The starting design is a 65-residue minibinder, two helices joined by a loop, set against a bacterial DUF1579 domain-containing protein. All structures and binding effects described here are model predictions, not experimental findings.

Target: MDTPKPSAGHLLLEKLSGSWEGEETMHPSQWDPKGGVAVGRNKHRVSLGGFALLSDYEQERDGTITFTGHGVYTYDPNEDHYTLHWFDCMGSPPEVFVGGFEGDVLTLAHDGPGMHARMTYDLSTPGIMKGMMEMSPDGAEWKVLFEAVYKRT

Starting design: MSEEDRRLLAELRELYEELKAELMRLMFGDTEGEGDEEAEARARAANATYWAMMDVRAAIFKLRQ

The two are predicted to dock like this:
């Protein structure tokens, strides 16, 4: 039997869809609340017949674009998990993040040698996407690297 | 891209990785025996290292334009 339609899990990715913009605050230190401010823009669109969500990201500092990235979100209904394949303008090998939704909160994690990264997107407030990036050397001790409050534009 | 630009790009990428390693050490390294002044100095160093990383990342972006 051939069922080409997206699953409920694929449809959940639509929560991320749209254009989002907000200030990104870098927090390697608690003593500098202005620690660095950039503007992040995320353009997310449903594609591939509803089986993927495509993300185009740019970061702006002092009025100029200084970093870009591209992401492909997918869902595996057999494993019941979400995957993000991430590509950036640094020329690094693609990174793979894996995770899922808990309610309106998407958490995606990447495990590398001596470095674990965890992204959280909280979509519980309509028109608001709260982002957070955390890092850990061992997967147990986590510290926030940056936070953002993106608004739908 | 010129050969000079390729060499600069390679140097910037290496610097970026060195700064990232230093940031991880500053954020997660051993703090046993630190007093308040030492903790504050480490936090300032981490912040400066992060911004140096971002400056290097921006330089790489501009070089590849």
């Amino acid at each position: 039997m051939d069922t080409p339609k997206p699953s409920a899990g694929h449809l959940l990715l639509e929560k991320l869809s749209g254009s989002w913009e907000g200030e990104e605050t870098m927090h390697p230190s608690q003593w500098d609340p202005k620690g660095g401010v950039a503007v992040g823009r995320n353009k997310h669109r449903v594609s591939l017949g509803g089986f993927a969500l495509l993300s185009d990201y740019e970061q702006e500092r002092d009025g100029t674009i200084t970093f870009t990235g591209h992401g492909v979100y997918t869902y595996d209904p057999n494993e019941d998990h979400y995957t993000l394949h991430w590509f950036d303008c640094m020329g690094s090998p693609p990174e793979v993040f894996v995770g899922g939704f808990e309610g309106d909160v998407l958490t995606l994690a990447h495990d590398g040698p001596g470095m674990h990264a965890r992204m959280t997107y909280d979509l519980s407030t309509p028109g608001i996407m709260k982002g957070m990036m955390e890092m850990s050397p061992d997967g147990a001790e986590w510290k926030v690297l940056f936070e953002a409050v993106y608004k739908r534009t | 891209m010129s050969e000079e630009d390729r060499r600069l790009l390679a140097e910037l990428r290496e610097l970026y990785e060195e700064l990232k390693a230093e940031l991880m050490r500053l954020m997660f390294g051993d703090t046993e025996g630190e007093g308040d002044e030492e903790a504050e100095a480490r936090a300032r160093a981490a912040n400066a290292t992060y911004w140096a990383m971002m400056d290097v990342r921006a330089a790489i972006f501009k070089l590849r334009q």

The binder lies mostly across the target's strands. On the first helix, R13 and Y16 meet the target's loop residue M90, while F28 rests against target M135, S136, P137, E141 and K143. On the second, Y50 and W51 touch target M26, D55 forms a salt bridge with target R61, and R57 hydrogen-bonds to target Q59. The binder's F61 covers the target's I65 to T68 stretch and C89.

## Variant 1: F28L and R64S

Together, F28L and R64S are predicted to weaken binding. Leucine still reaches target M135, S136 and P137 but loses the ring's contacts with E141 and K143, and binder M24 slips off target P137. S64 gives up only a faint touch on target C89. Reduced coverage at binder position 28 is a plausible cause, though the pair cannot separate the swaps.

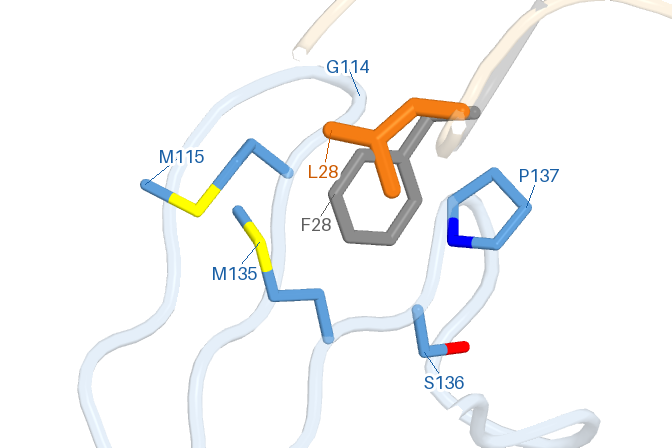
F28L near target M115, M135, S136 and P137, with the old binder laid onto the new pose, the old side chain gray, the new one orange and target residues blue. In every panel, a dashed line is a polar contact in that particular model; some don't hold up in repeat predictions, and the text doesn't count them.

## Variant 2: L23F and R57K

With L23F and R57K, the design is predicted to bind far worse, and it has no reliable placement. Binder R57 had hydrogen-bonded to target Q59 while lying against F67 and M90, a double role that lysine may struggle to fill without the flat guanidinium group. L23 only grazed target L145, but a bulky ring there could also be disruptive.

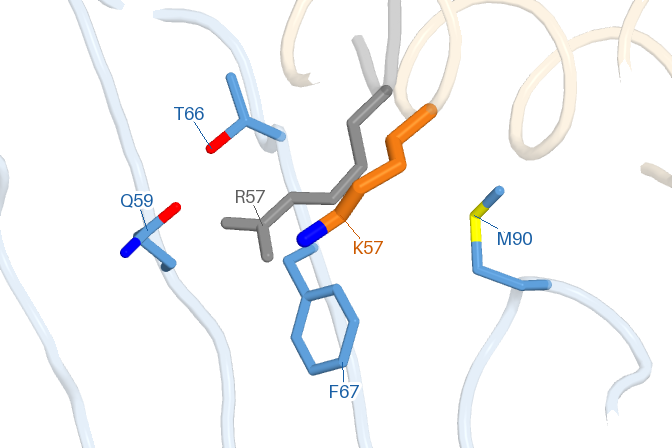
R57K with target Q59, T66, F67 and M90.

## Variant 3: R44K and W51V

The modelled interaction gets stronger with R44K and W51V. Binder position 44 has no lasting target contact with either side chain. W51 had leaned on target M26, G36 and R61, whereas valine just brushes G36 and R61. Meanwhile, binder N47 gains a hydrogen bond to the target's M26 backbone, and binder M27 and Y50 reach target H27. Removing the large indole may let the neighbors settle closer, although neither swap is tested alone. Both are carried forward.

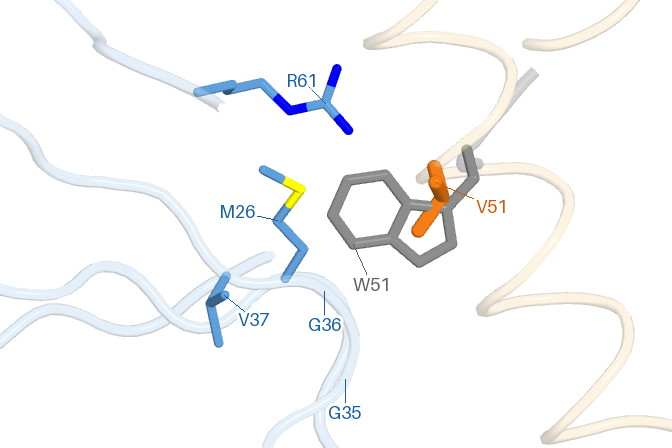
W51V with target M26, G35, G36, V37 and R61.

## Variant 4: L23S and A43N

L23S with A43N is computed to be strongly unfavorable, and the complex becomes uncertain. Binder A43 had offered a small nonpolar surface to target W31, which the larger, polar asparagine may suit poorly. L23 hardly met the target, so any harm from serine might come from weaker packing within the binder.

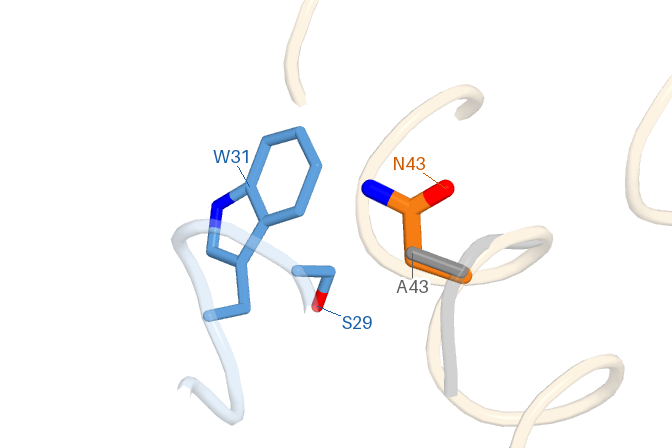
A43N near target S29 and W31, with the variant laid onto the earlier design's pose.

## Variant 5: A39E and F61T

The swaps A39E and F61T are predicted to impair binding. Binder position 39 touches target W31 both before and after. Threonine at 61, however, keeps none of the phenylalanine's steady contacts with target I65 to T68 and C89, and binder M54 loses its backbone hydrogen bond to target R61. A few contacts form elsewhere, but they probably cannot make up for the uncovered patch.

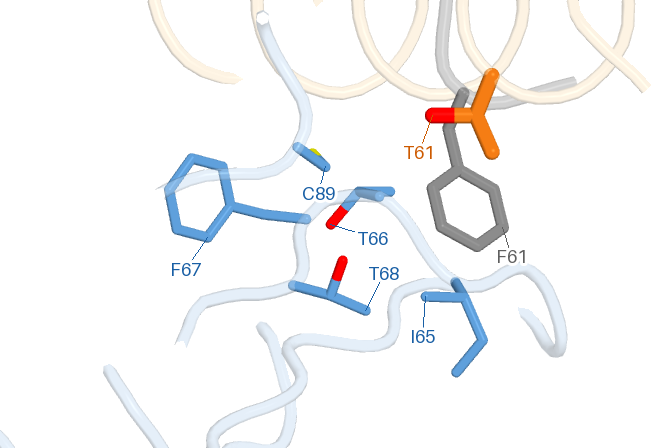
F61T with target I65, T66, F67, T68 and C89.

## Variant 6: F28V and N47P

Combining F28V and N47P is predicted to weaken binding sharply, leaving no trustworthy pose. Valine is probably too short to span the target surface from M135 to K143 as binder F28 did. Proline removes the side chain that hydrogen-bonded to the target's M26 backbone, and it tends to distort a helix. Either could be enough.

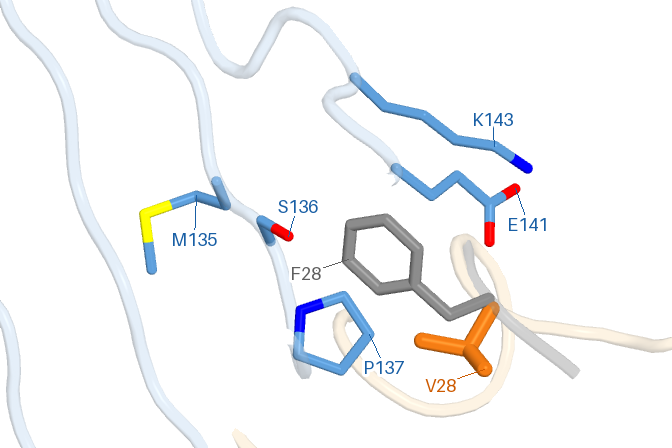
F28V near target M135, S136, P137, E141 and K143, with the variant laid onto the earlier design's pose.

## Variant 7: R13L and F61M

The modelled interaction gets much weaker with R13L and F61M. Leucine cannot make the hydrogen bond that binder R13 gave to the target's M90 backbone, and it scarcely reaches that residue. Methionine at 61 retains target I65, F67 and C89 but lets go of T66 and T68. New hydrogen bonds from binder Y50 to target Q59 and from binder R57 to the target's T66 backbone apparently do not compensate.

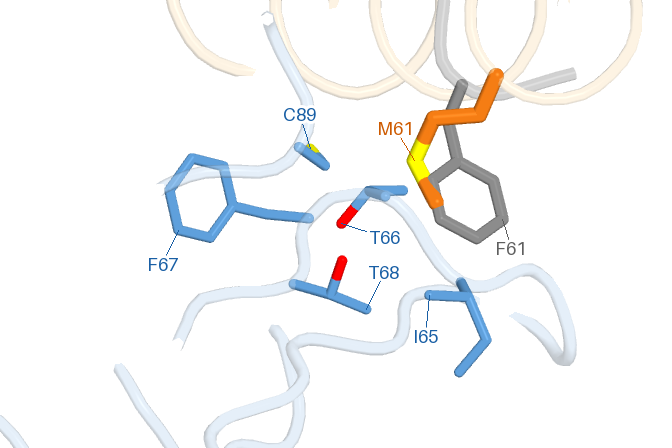
F61M with target I65, T66, F67, T68 and C89.

## Variant 8: R13Y and N47Y

R13Y and N47Y together are predicted to improve binding. Binder Y13 preserves the hydrogen bond to the target's M90 backbone and adds nonpolar contact with that residue. Y47 trades asparagine's bond to the target's M26 backbone for one to D32, and lies against both residues. Tyrosine can offer a hydroxyl and a broad ring at once, which may outweigh the contacts the binder loses with target H27. Both swaps join the best design so far.

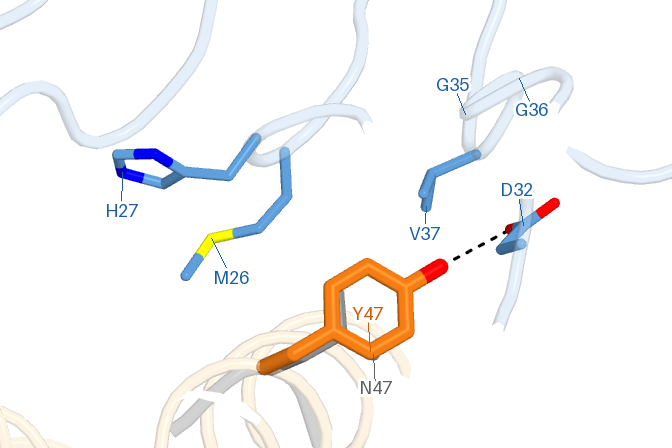
N47Y with target M26, H27, D32, G35, G36 and V37.

## Variant 9: F28W

On its own, F28W is computed to be very unfavorable. Tryptophan keeps the phenylalanine's target partners and extends to E141 and W142. Elsewhere, though, binder Y47 leaves target M26, and binder M54 loses its backbone hydrogen bond to target R61. The larger ring may shift the whole binder, gaining local contact at the expense of the overall fit.

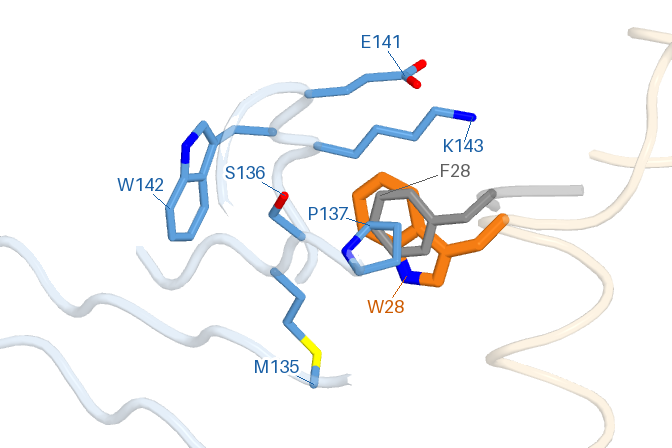
F28W with target M135, S136, P137, E141, W142 and K143.

## Variant 10: F28P

The F28P variant is predicted to bind much worse, and its position on the target is unresolved. Proline removes the aromatic surface that met target M135, S136, P137 and K143, and may also disturb the end of the binder's first helix. With smaller and larger replacements both faring poorly, phenylalanine looks well matched in size and shape.

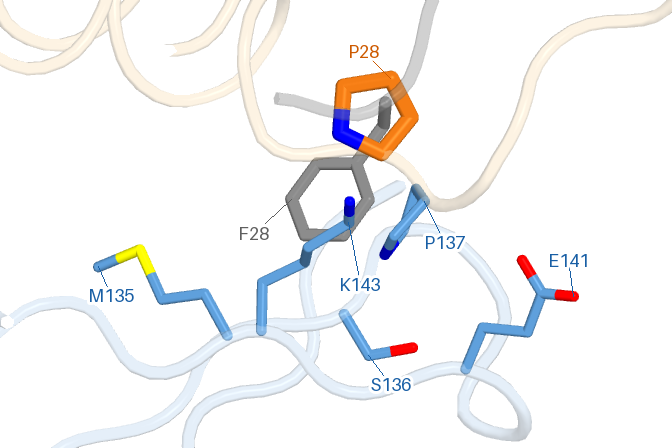
F28P with target M135, S136, P137, E141 and K143.

## Variant 11: M24T and V51E

M24T paired with V51E is predicted to impair binding severely, with no dependable pose. Binder M24 had only light contact with target M115 and M135, and V51 with target R61, so the old contacts explain little. Threonine is less favorable in a helix, and glutamate may be awkward to bury even near an arginine, but both explanations are tentative.

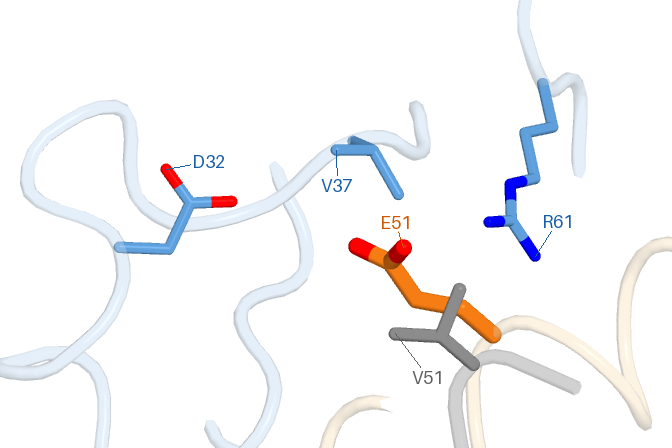
V51E with target D32, V37 and R61.

## Variant 12: Y13R

Restoring arginine with Y13R is predicted to weaken binding greatly, and the binder no longer docks convincingly. The swap removes the ring that lay against target M90 while its hydroxyl could bond to the backbone. Arginine did hydrogen-bond there in earlier designs, so the contacts do not fully explain so large a drop. Tyrosine is clearly preferred in this background, where binder position 47 has also changed.

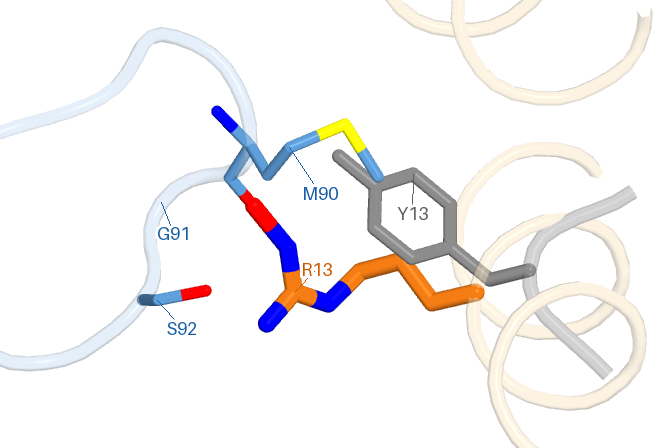
Y13R with target M90, G91 and S92.

## Variant 13: Y13V and R57M

Y13V and R57M make the modelled interaction far weaker, and no credible arrangement emerges. Binder Y13 and R57 both touched target M90, and they hydrogen-bonded to its backbone and to target Q59, respectively. Valine and methionine remove both polar groups. Nonpolar surface alone seems insufficient here, though the share of each swap is unknown.

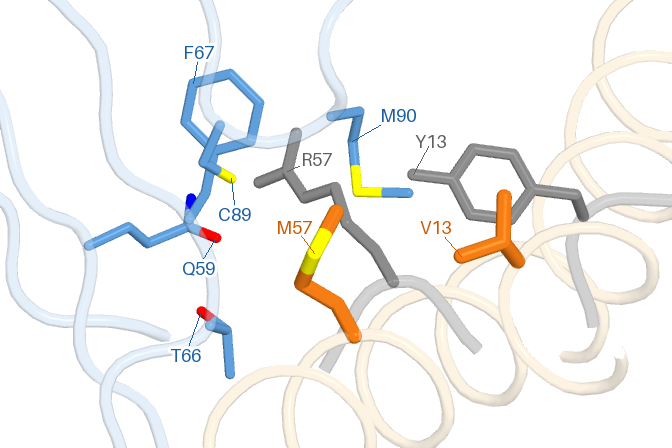
R57M and Y13V with target Q59, T66, F67, C89 and M90.

## Variant 14: E32G and K44E

The pair E32G and K44E is computed to be highly unfavorable, leaving the pose in doubt. Binder K44 had by now come to rest against target W31, and an indole face generally suits lysine better than glutamate. Binder E32 sits in the loop without a stable target partner, but glycine could loosen the connection between the helices.

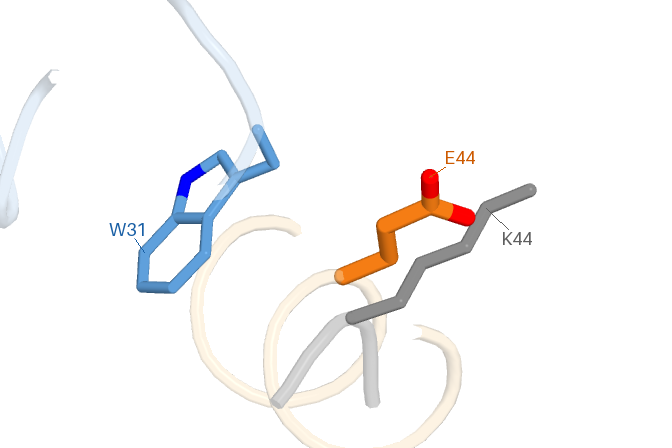
K44E with target W31.

## Variant 15: K20F

The single swap K20F is predicted to strengthen binding. In the best design so far, binder K20 makes no persistent target contact, whereas phenylalanine settles against target M135. Aromatic rings pair well with methionine, and this one probably extends the nonpolar patch around binder M24 and F28. The swap is kept.

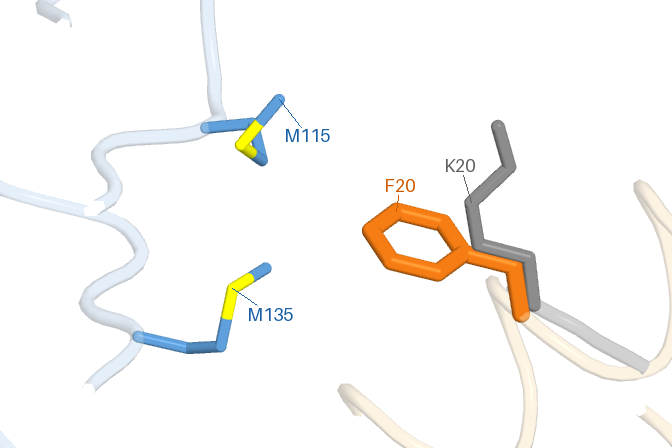
K20F with target M115 and M135.

## Variant 16: A46V

Predicted binding is essentially unchanged by A46V. Both alanine and valine only skim target M26, so the extra methyl groups seem to find little to cover. The binder keeps A46.

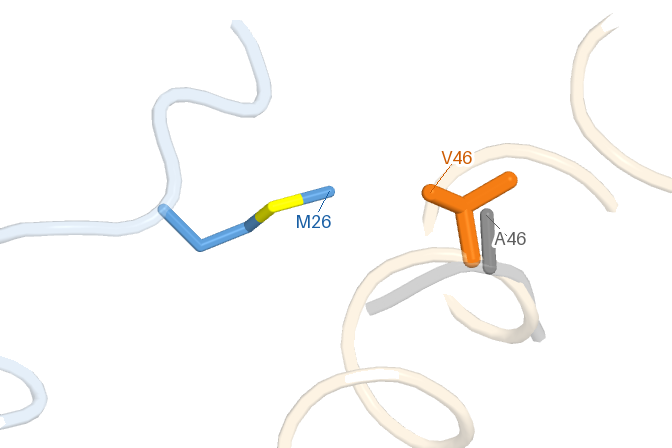
A46V with target M26.

## Variant 17: Y47S

With Y47S, the design is predicted to bind about as well as before. Serine retains the hydrogen bond to target D32 but gives up the ring's packing against M26, W31 and D32, and binder K44 also leaves target W31. This suggests that the ring is dispensable and that a hydroxyl may be sufficient. Y47 stays.

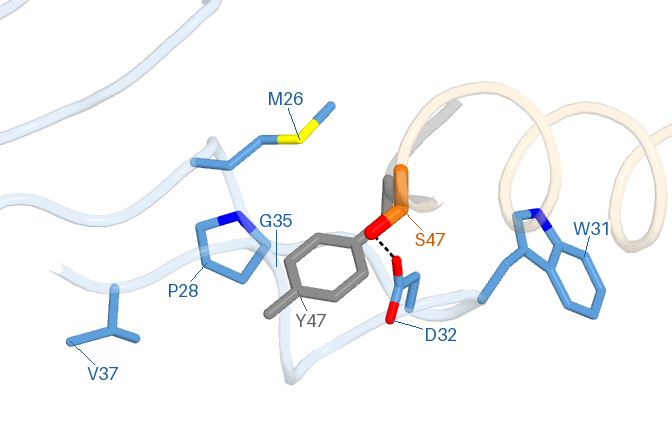
Y47S with target M26, P28, W31, D32, G35 and V37.

## Variant 18: M54A and F61V

The variant carrying M54A and F61V is predicted to bind worse. Binder M54 had lain against target R61 and hydrogen-bonded to it through its own backbone, while alanine touches target T66 instead. Valine at binder position 61 reaches only target I65. Binder R57 gains contact with target T66, including a backbone hydrogen bond, but this evidently does not offset the losses. Neither swap is kept.

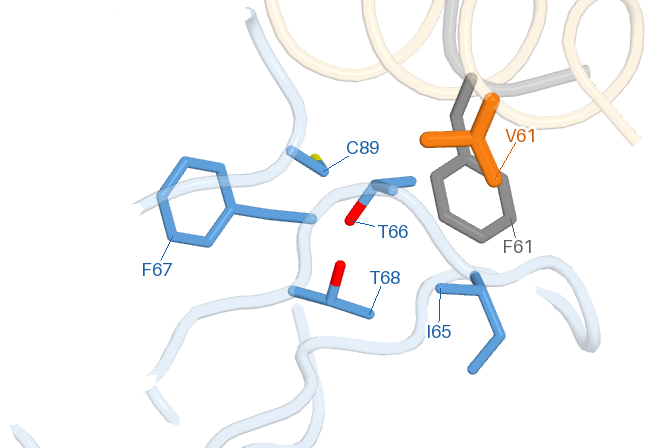
F61V with target I65, T66, F67, T68 and C89.

## The resulting design

The best design overall carries R13Y, K20F, R44K, N47Y and W51V. It is predicted to bind far better than the starting design, with a confidently modelled interface.

Final design: MSEEDRRLLAELYELYEELFAELMRLMFGDTEGEGDEEAEARAKAAYATYVAMMDVRAAIFKLRQ

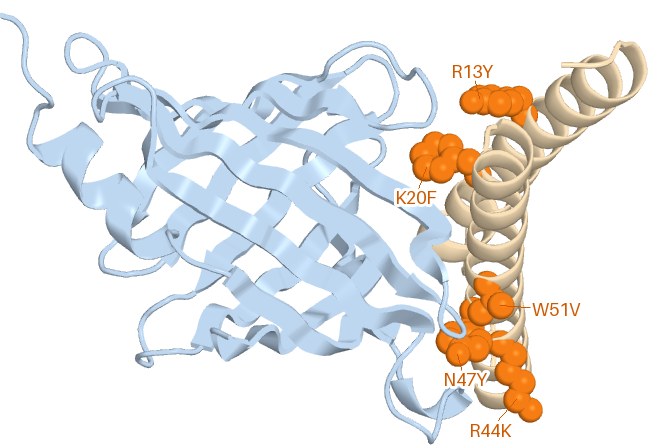
The whole final complex, with the target pale blue, the binder pale orange and side chains that differ from the start as orange spheres.

## What this target wants

The predictions favor aromatic side chains on the target's methionine-rich surfaces. The clearest evidence, from single swaps, supports tyrosine at binder position 13, which both covers target M90 and bonds to its backbone, and phenylalanine at 20 and 28, against target M135 and its surroundings.

On the second helix, the predictions favor keeping F61 over target I65 to T68 and C89, R57 at target Q59, and M54 beside target R61, although these were only changed in pairs. The salt bridge from binder D55 to target R61 is present in the starting and final designs but is untested. Binder position 47 accepts tyrosine or serine, each bonding to target D32. Paired swaps also point to valine over tryptophan at binder position 51, and to A43 and K44 beside target W31.

The changes to avoid are tryptophan or proline at binder position 28 and, on less direct evidence, smaller side chains at 28 or 61, loss of hydrogen bonding at 13 or 57, and glutamate at 44 or 51. Added bulk is favored only where it finds a nonpolar partner without unsettling the rest of the interface.